Sequence variants of a minibinder against an HPt domain-containing protein

The binder covers a helical surface of its target, an HPt domain-containing protein. Leucine, phenylalanine and methionine side chains form a hydrophobic patch on this surface, and beside it lie a tryptophan, a pair of arginines and several acidic residues. The 65-residue binder meets them with its first two helices and the connecting loop.

Target sequence: MSEYDECTDALVDRTVLTGLQAELGGDHVIIATFVRNYVELLPWRVHRLHRALEKLDIEDAMDAVLSLKTSSHMVGAKCMNRLATELEISIRLLPNGDHLHELAAQVQEIDHFMSGTIQELETSVQ

Starting binder sequence: NEEIKKELRILFVLLFAYAKELGDDKELDRLLVFIQEAINAEDIKKAKKEAVKAAKEYLEEKAQQ

This is the structural model for those sequences.
Amino acid sequence: MSEYDECTDALVDRTVLTGLQAELGGDHVIIATFVRNYVELLPWRVHRLHRALEKLDIEDAMDAVLSLKTSSHMVGAKCMNRLATELEISIRLLPNGDHLHELAAQVQEIDHFMSGTIQELETSVQ
Amino acid sequence: NEEIKKELRILFVLLFAYAKELGDDKELDRLLVFIQEAINAEDIKKAKKEAVKAAKEYLEEKAQQ
């Protein structure tokens, strides 16, 4: 409900990138490179989450979700950051990783918002 | 402390820009998470020193490949 407000209107908070660009002395090339690399790596990071669930590997799942959470935060992908944060919480609540398969729905939700996030980010750096 | 946070955000962005050129690897991903968590550290000056050291070691290792 309120935890998905980040996913109901815009998927990206563009003020984050504007703020980072100002901190970099107005360098739009570095910001564009940062965004392009996030967009190009995002499918790999989501694939890593899927693989970790398939292997029942809680350490790798935690590494993957933290990587997704932090990169999404920094680029302003507020929907993706919120979903990764909720998944992180869910993983931390699992004793010994016994229920990692039950988190597949959360990863599917991350998959669902991936293309929209990419599109908004690509639009923001034109 | 705000200047240190700014420096850590800049470090994150620059390292992330290298991700494609250095290849995807879990060591880089863990370094990036470490840098982001340093921004929220209780002793941010110590955390910055550790983050900068870790970043230098990572880049030196990759330069030898």

All structures and changes in binding described here come from computation, not measurement. Each design is made from the best so far, called the working design, and compared with it. Residues belong to the binder unless marked as the target's.

1. Introduced into the starting design, L14F/L32M produces a predicted loss in binding. L14, on helix 1, rests against target I30, a contact the larger phenylalanine fails to hold. Position 32, on helix 2, has no stable partner as either leucine or methionine. The lost packing may explain the result, although the two mutations cannot be separated.

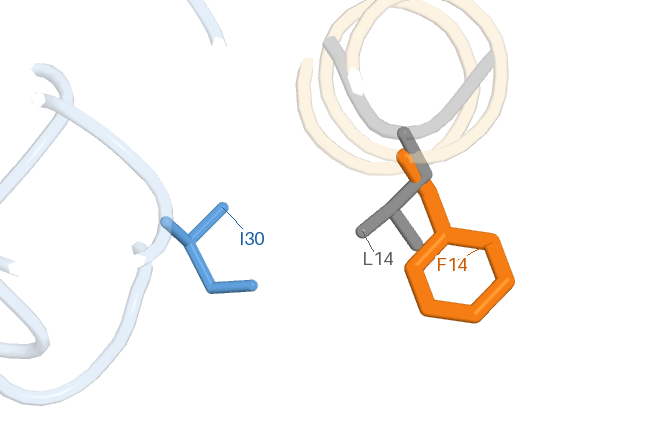
L14F beside target I30, with the old side chain gray, the new one orange and the target's residues blue. Throughout, dashed lines are the polar contacts of just the one model drawn; the text follows the consensus of the predictions, so the two can differ.

2. R9W/F16I against the working design gives a large predicted advantage to the working design. R9 forms a salt bridge with target E23 and touches target L20 and M74, while F16 lies among target F34, N37, Y38, L41, R45 and S71. Helix 1 gives up a charge and changes shape at both sites. The variant cannot be placed reliably, so its contacts are unknown.

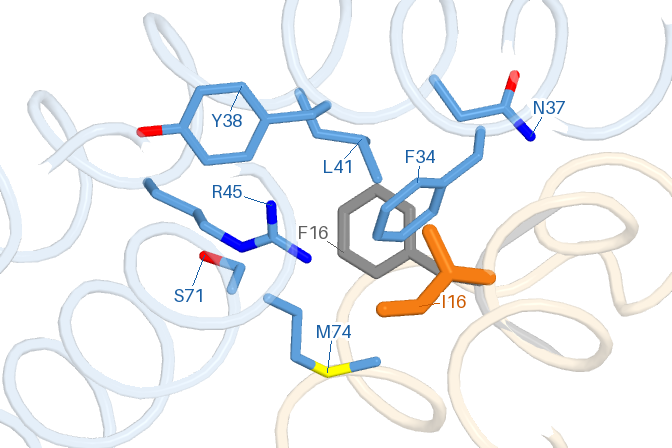
F16I with target F34, N37, Y38, L41, R45, S71 and M74.

3. Should R9I/K26Y be made, recognition of the target is expected to deteriorate. I9 retains only target M74. On helix 2, Y26 lies against target W44 and R48 but cannot replace the lysine's salt bridge to target D60. The new packing probably does not repay the charge pairs lost with target E23 and D60.

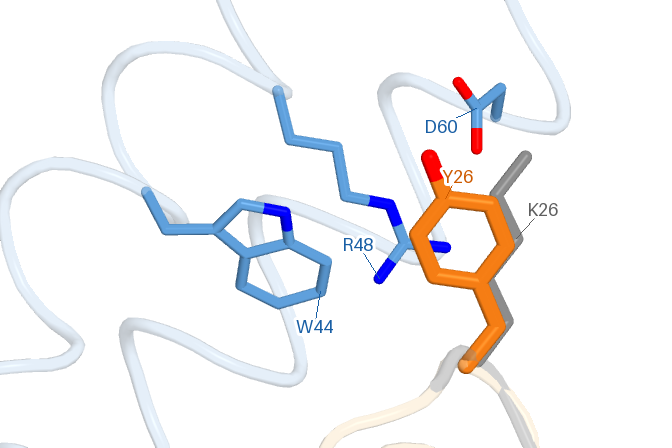
K26Y with target W44, R48 and D60.

4. In the working design, V33L produces essentially no change in predicted binding. V33, on helix 2, touches target L66 and T70, whereas leucine keeps only the former. The longer aliphatic side chain appears tolerable but offers no benefit, and valine stays.

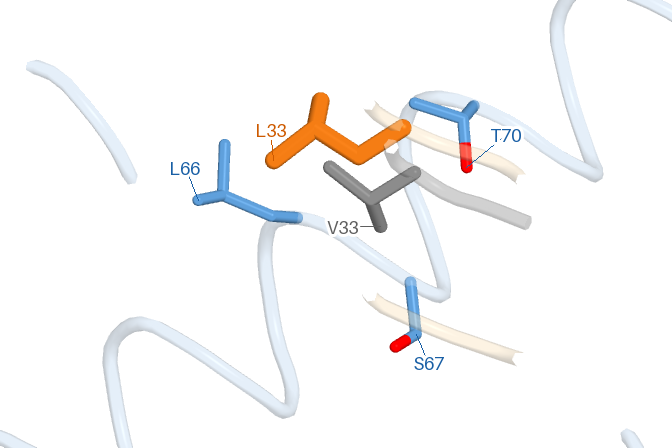
V33L with target L66, S67 and T70.

5. K26Y/V33H compared with the working design leaves the computed advantage with the working design. Y26 touches target R48 without bridging to target D60, and H33 keeps target L66 but loses T70. A new salt bridge from D24 to target R45 apparently fails to compensate.

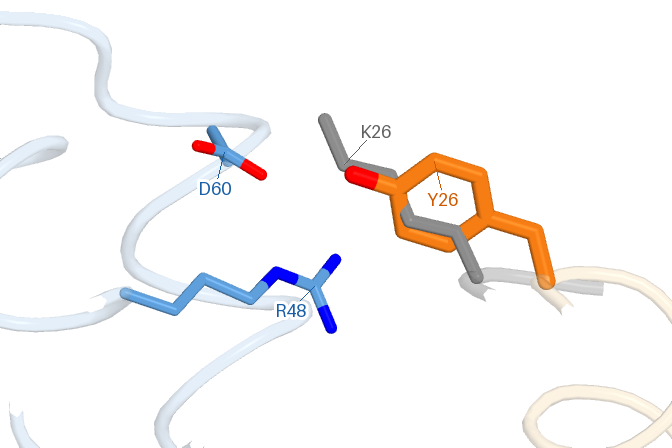
K26Y with target R48 and D60.

6. If I10V/F12V is made, recognition is predicted to deteriorate sharply. On helix 1, I10 meets target E23 and L24, and F12 meets target F34 and M74. Shortening both side chains may leave the hydrophobic patch poorly covered, but no dependable model of the complex emerges to show this.

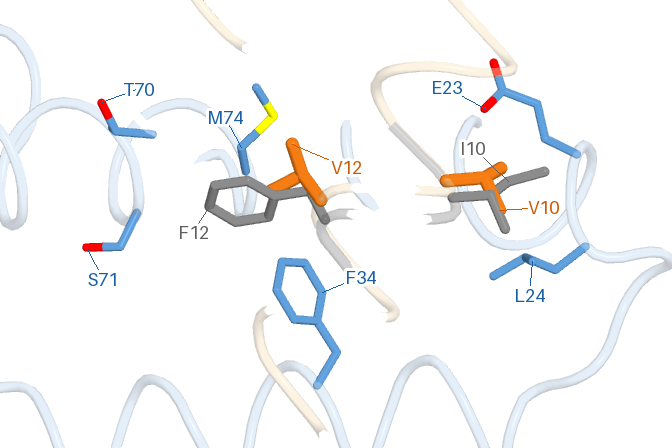
I10V and F12V with target E23, L24, F34, T70, S71 and M74.

7. Introduced alone, F12M produces a large loss in predicted binding. Methionine keeps target M74 but loses target F34, and R9 also parts from target M74. In these surroundings, the flexible chain seems a poor substitute for the ring.

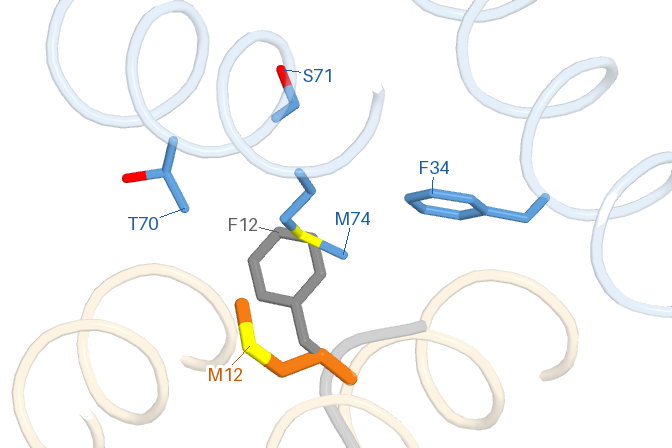
F12M with target F34, T70, S71 and M74.

8. Between D29T/R30N and the working design, the prediction strongly favors the working design. On helix 2, D29 pairs with target R45 and R48, and R30 with target D63. T29 merely touches target L66 and S67, and N30 finds no lasting partner. Charge complementarity here probably matters, since new salt bridges from D24 and K26 do not rescue the design.

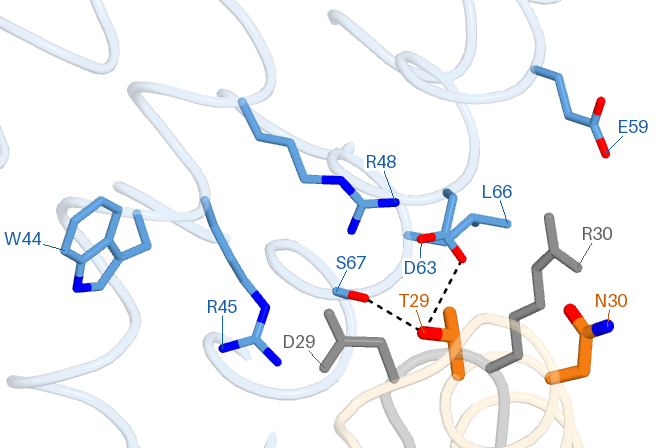
D29T and R30N with target residues including R45, R48, D63, L66 and S67.

9. Should L32E be made, modelled recognition deteriorates greatly. Glutamate gains a salt bridge to target R45 where leucine has no stable contact, so the contacts do not explain the loss. One possibility is that leucine supports the binder's own fold.

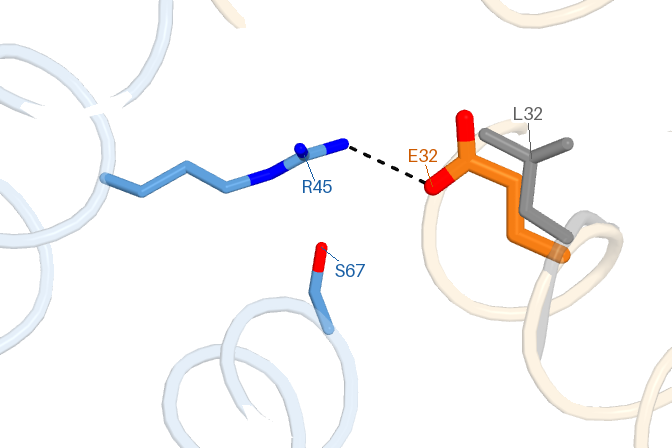
L32E with target R45 and S67.

10. Placed in the working design, K6Y/V13L produces a large predicted loss in binding. On helix 1, K6 lies against target E23, and V13 fits against target L20 and F34. Leucine may crowd this site, and tyrosine removes a positive charge near an acid, but the variant's position is too uncertain to confirm either explanation.

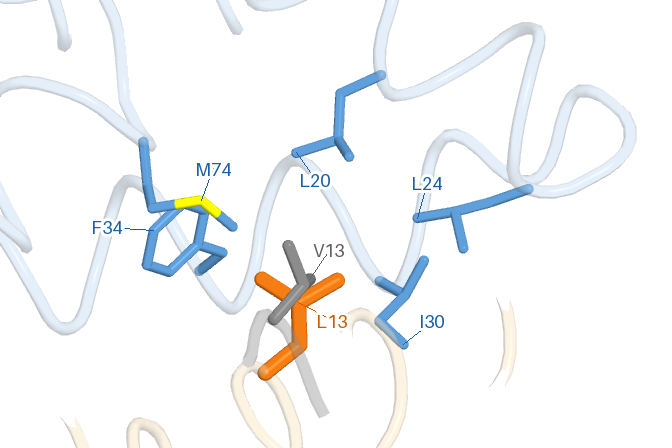
V13L with target L20, L24, I30, F34 and M74.

11. Y18V/K26D against the working design gives the working design a wide computed advantage. Y18, on helix 1, only grazes target N37, while K26 pairs with target D60. Reversing that charge could turn attraction into repulsion, though the variant has no reliable bound structure and Y18V may contribute.

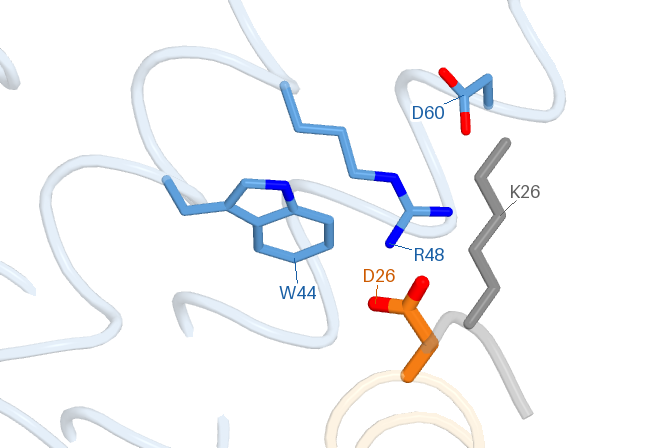
K26D with target W44, R48 and D60.

12. If L14F/F16L is made, recognition is expected to decline. F14 now reaches target L24 as well as I30. L16 keeps target F34 and the backbone hydrogen bond to target N37 but loses the ring's other packing. Either mutation could be responsible.

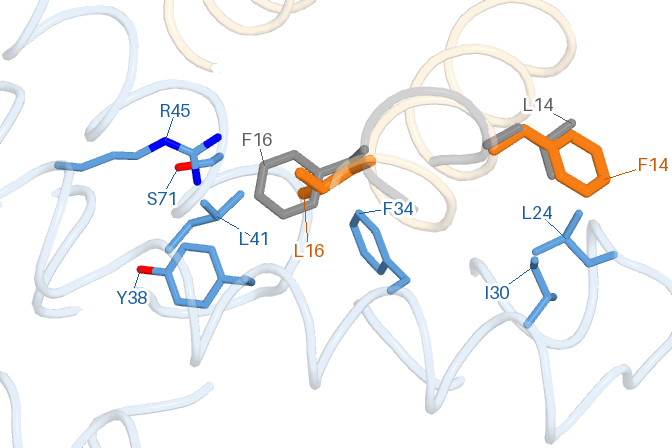
L14F and F16L with target L24, I30, F34, Y38, L41, R45 and S71.

13. Introduced into the loop, D24I produces a large loss in modelled binding. Aspartate lies against target W44, whereas isoleucine makes no sustained contact despite being more hydrophobic. A side chain branched so near the backbone may also suit the turn poorly.

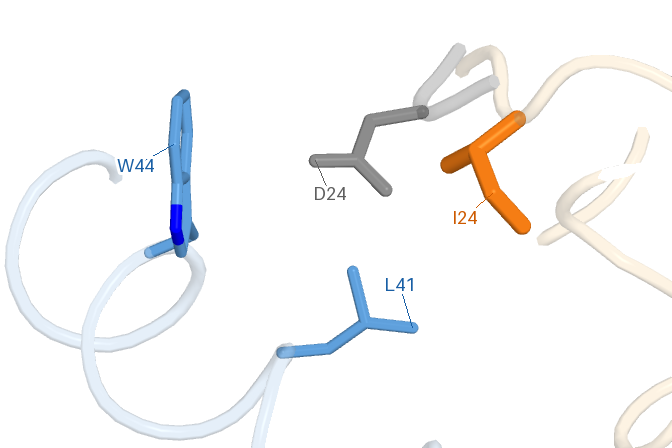
D24I with target L41 and W44.

14. F16A against the working design gives the predicted advantage to the variant. Of the ring's many partners, alanine keeps only target F34. Elsewhere D24 gains target L41 and Q36 gains target H73, while L14 loses target I30. Removing bulk may let the helices settle more comfortably, as a side chain with many neighbors does not necessarily fit well. The variant becomes the working design.

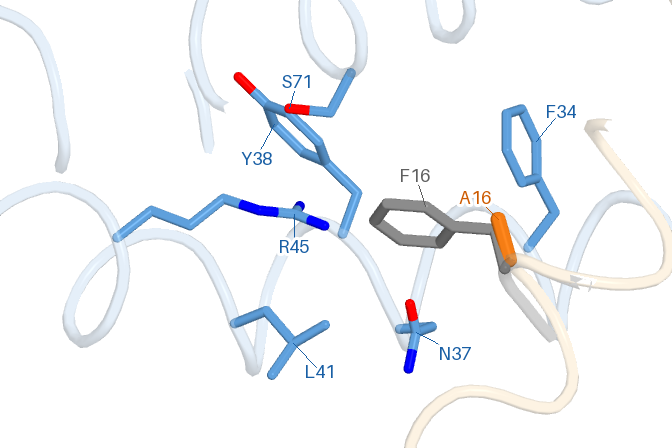
F16A with target F34, N37, Y38, L41, R45 and S71.

15. Should F12Y/D25P be made, recognition is predicted to improve. Y12 touches target F34, T70 and M74, just as F12 does in the working design. D25 has no stable partner, but P25 lies against target W44, and proline often suits the start of a helix, here helix 2. The backbone at A16 and A17 gains hydrogen bonds to target N37, although salt bridges to target D60 and R48 lapse. Both mutations are carried forward.

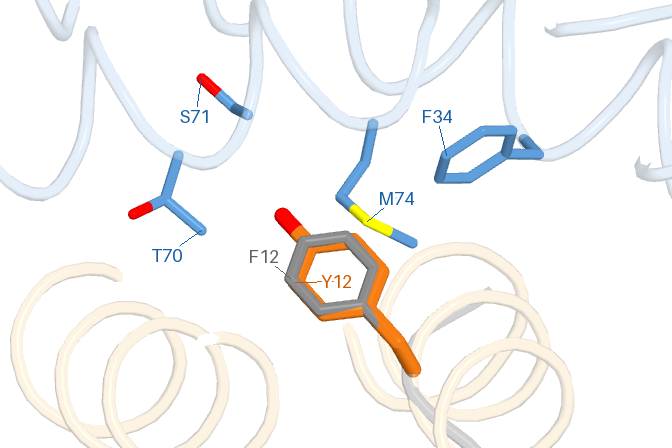
F12Y with target F34, T70, S71 and M74.

16. Made in the new working design, the reversion Y12F produces a computed loss in binding. Both rings touch target F34, T70 and M74, but with phenylalanine, helix 2 loses packing against target W44, D63 and H73, even as K26 regains target D60. This comparison isolates the hydroxyl, which may help by subtly altering how the binder sits. Y12 is retained.

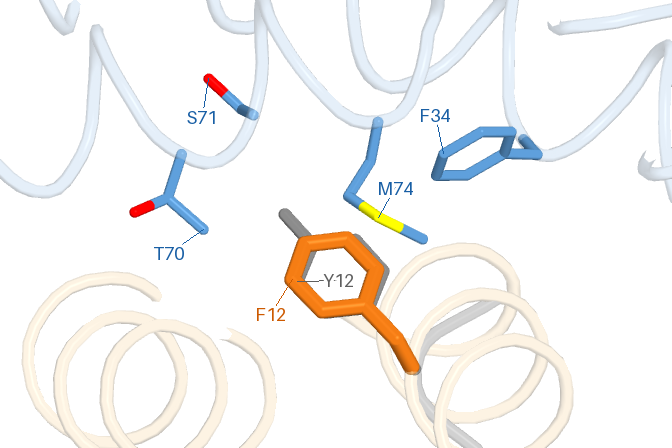
Y12F with target F34, T70, S71 and M74.

17. L14K against the working design is a predicted tie. Lysine still touches target I30, presumably through its hydrocarbon stem, and V13 gains the same partner. The site seems able to accommodate a charged tip, but the working design keeps L14.

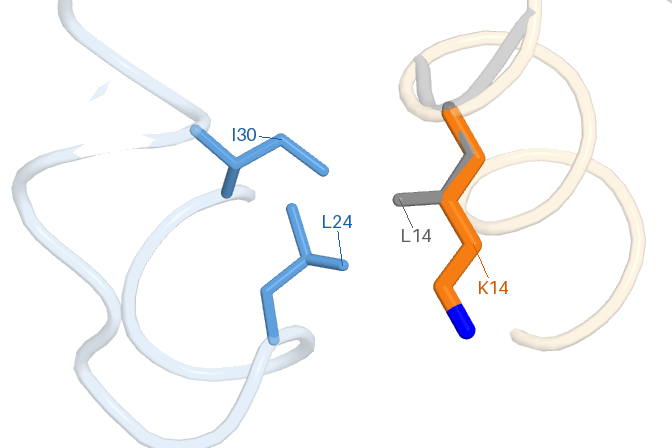
L14K with target L24 and I30.

18. If Y12Q/Y18R is made, recognition is expected to improve. Q12 keeps target M74 but gives up target F34 and T70. Y18 touches target I30 in the working design, whereas R18 only brushes target N37. Elsewhere I10 gains target E23, A19 gains target N37 and P25 gains target L41, while R9, K20 and Q36 lose some packing. The contacts do not clearly explain the gain, and neither mutation can be credited alone. Both are kept.

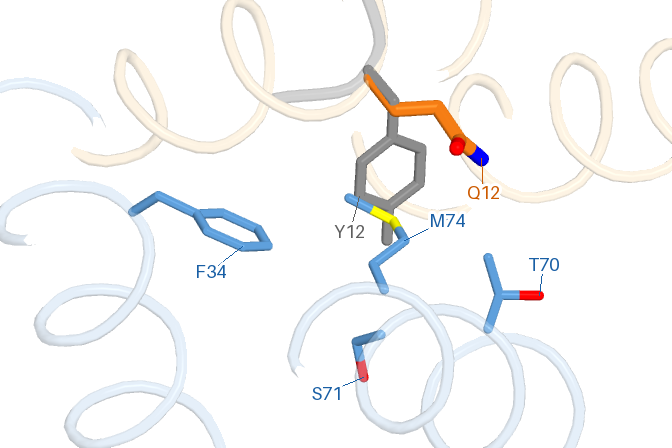
Y12Q with target F34, T70, S71 and M74.

The best design overall carries F12Q/F16A/Y18R/D25P. It is predicted to bind far better than the starting design, and its interface is modelled with confidence.

Final binder sequence: NEEIKKELRILQVLLAARAKELGDPKELDRLLVFIQEAINAEDIKKAKKEAVKAAKEYLEEKAQQ

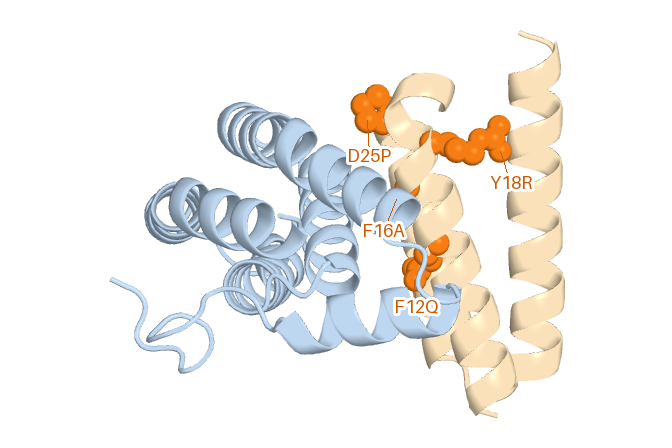
The whole final complex, with the target pale blue, the binder pale orange and side chains that differ from the start as orange spheres.

On helix 1, the predictions favor aliphatic side chains over the hydrophobic patch: I10 against target L24, V13 against target L20 and F34, and small residues at 16 and 17, where the backbone can bond to target N37. R9 and K20 flank these, pairing with target E23 and E40. Position 14 accepts leucine or lysine. Position 12 covers target M74, and its preference may depend on context: methionine fares badly in the starting design, tyrosine beats phenylalanine alongside A16 and P25, and glutamine does better still when accompanied by R18.

For the loop and helix 2, the predictions favor aspartate at 24, proline at 25 against target L41 and W44, and valine or leucine at 33 against target L66. They also favor keeping K26, an acid at 29 for target R45 and a base at 30 for target D63. They argue against phenylalanine at 16, isoleucine at 24, glutamate at 32, and combinations that strip the charges from positions 9, 26, 29 or 30.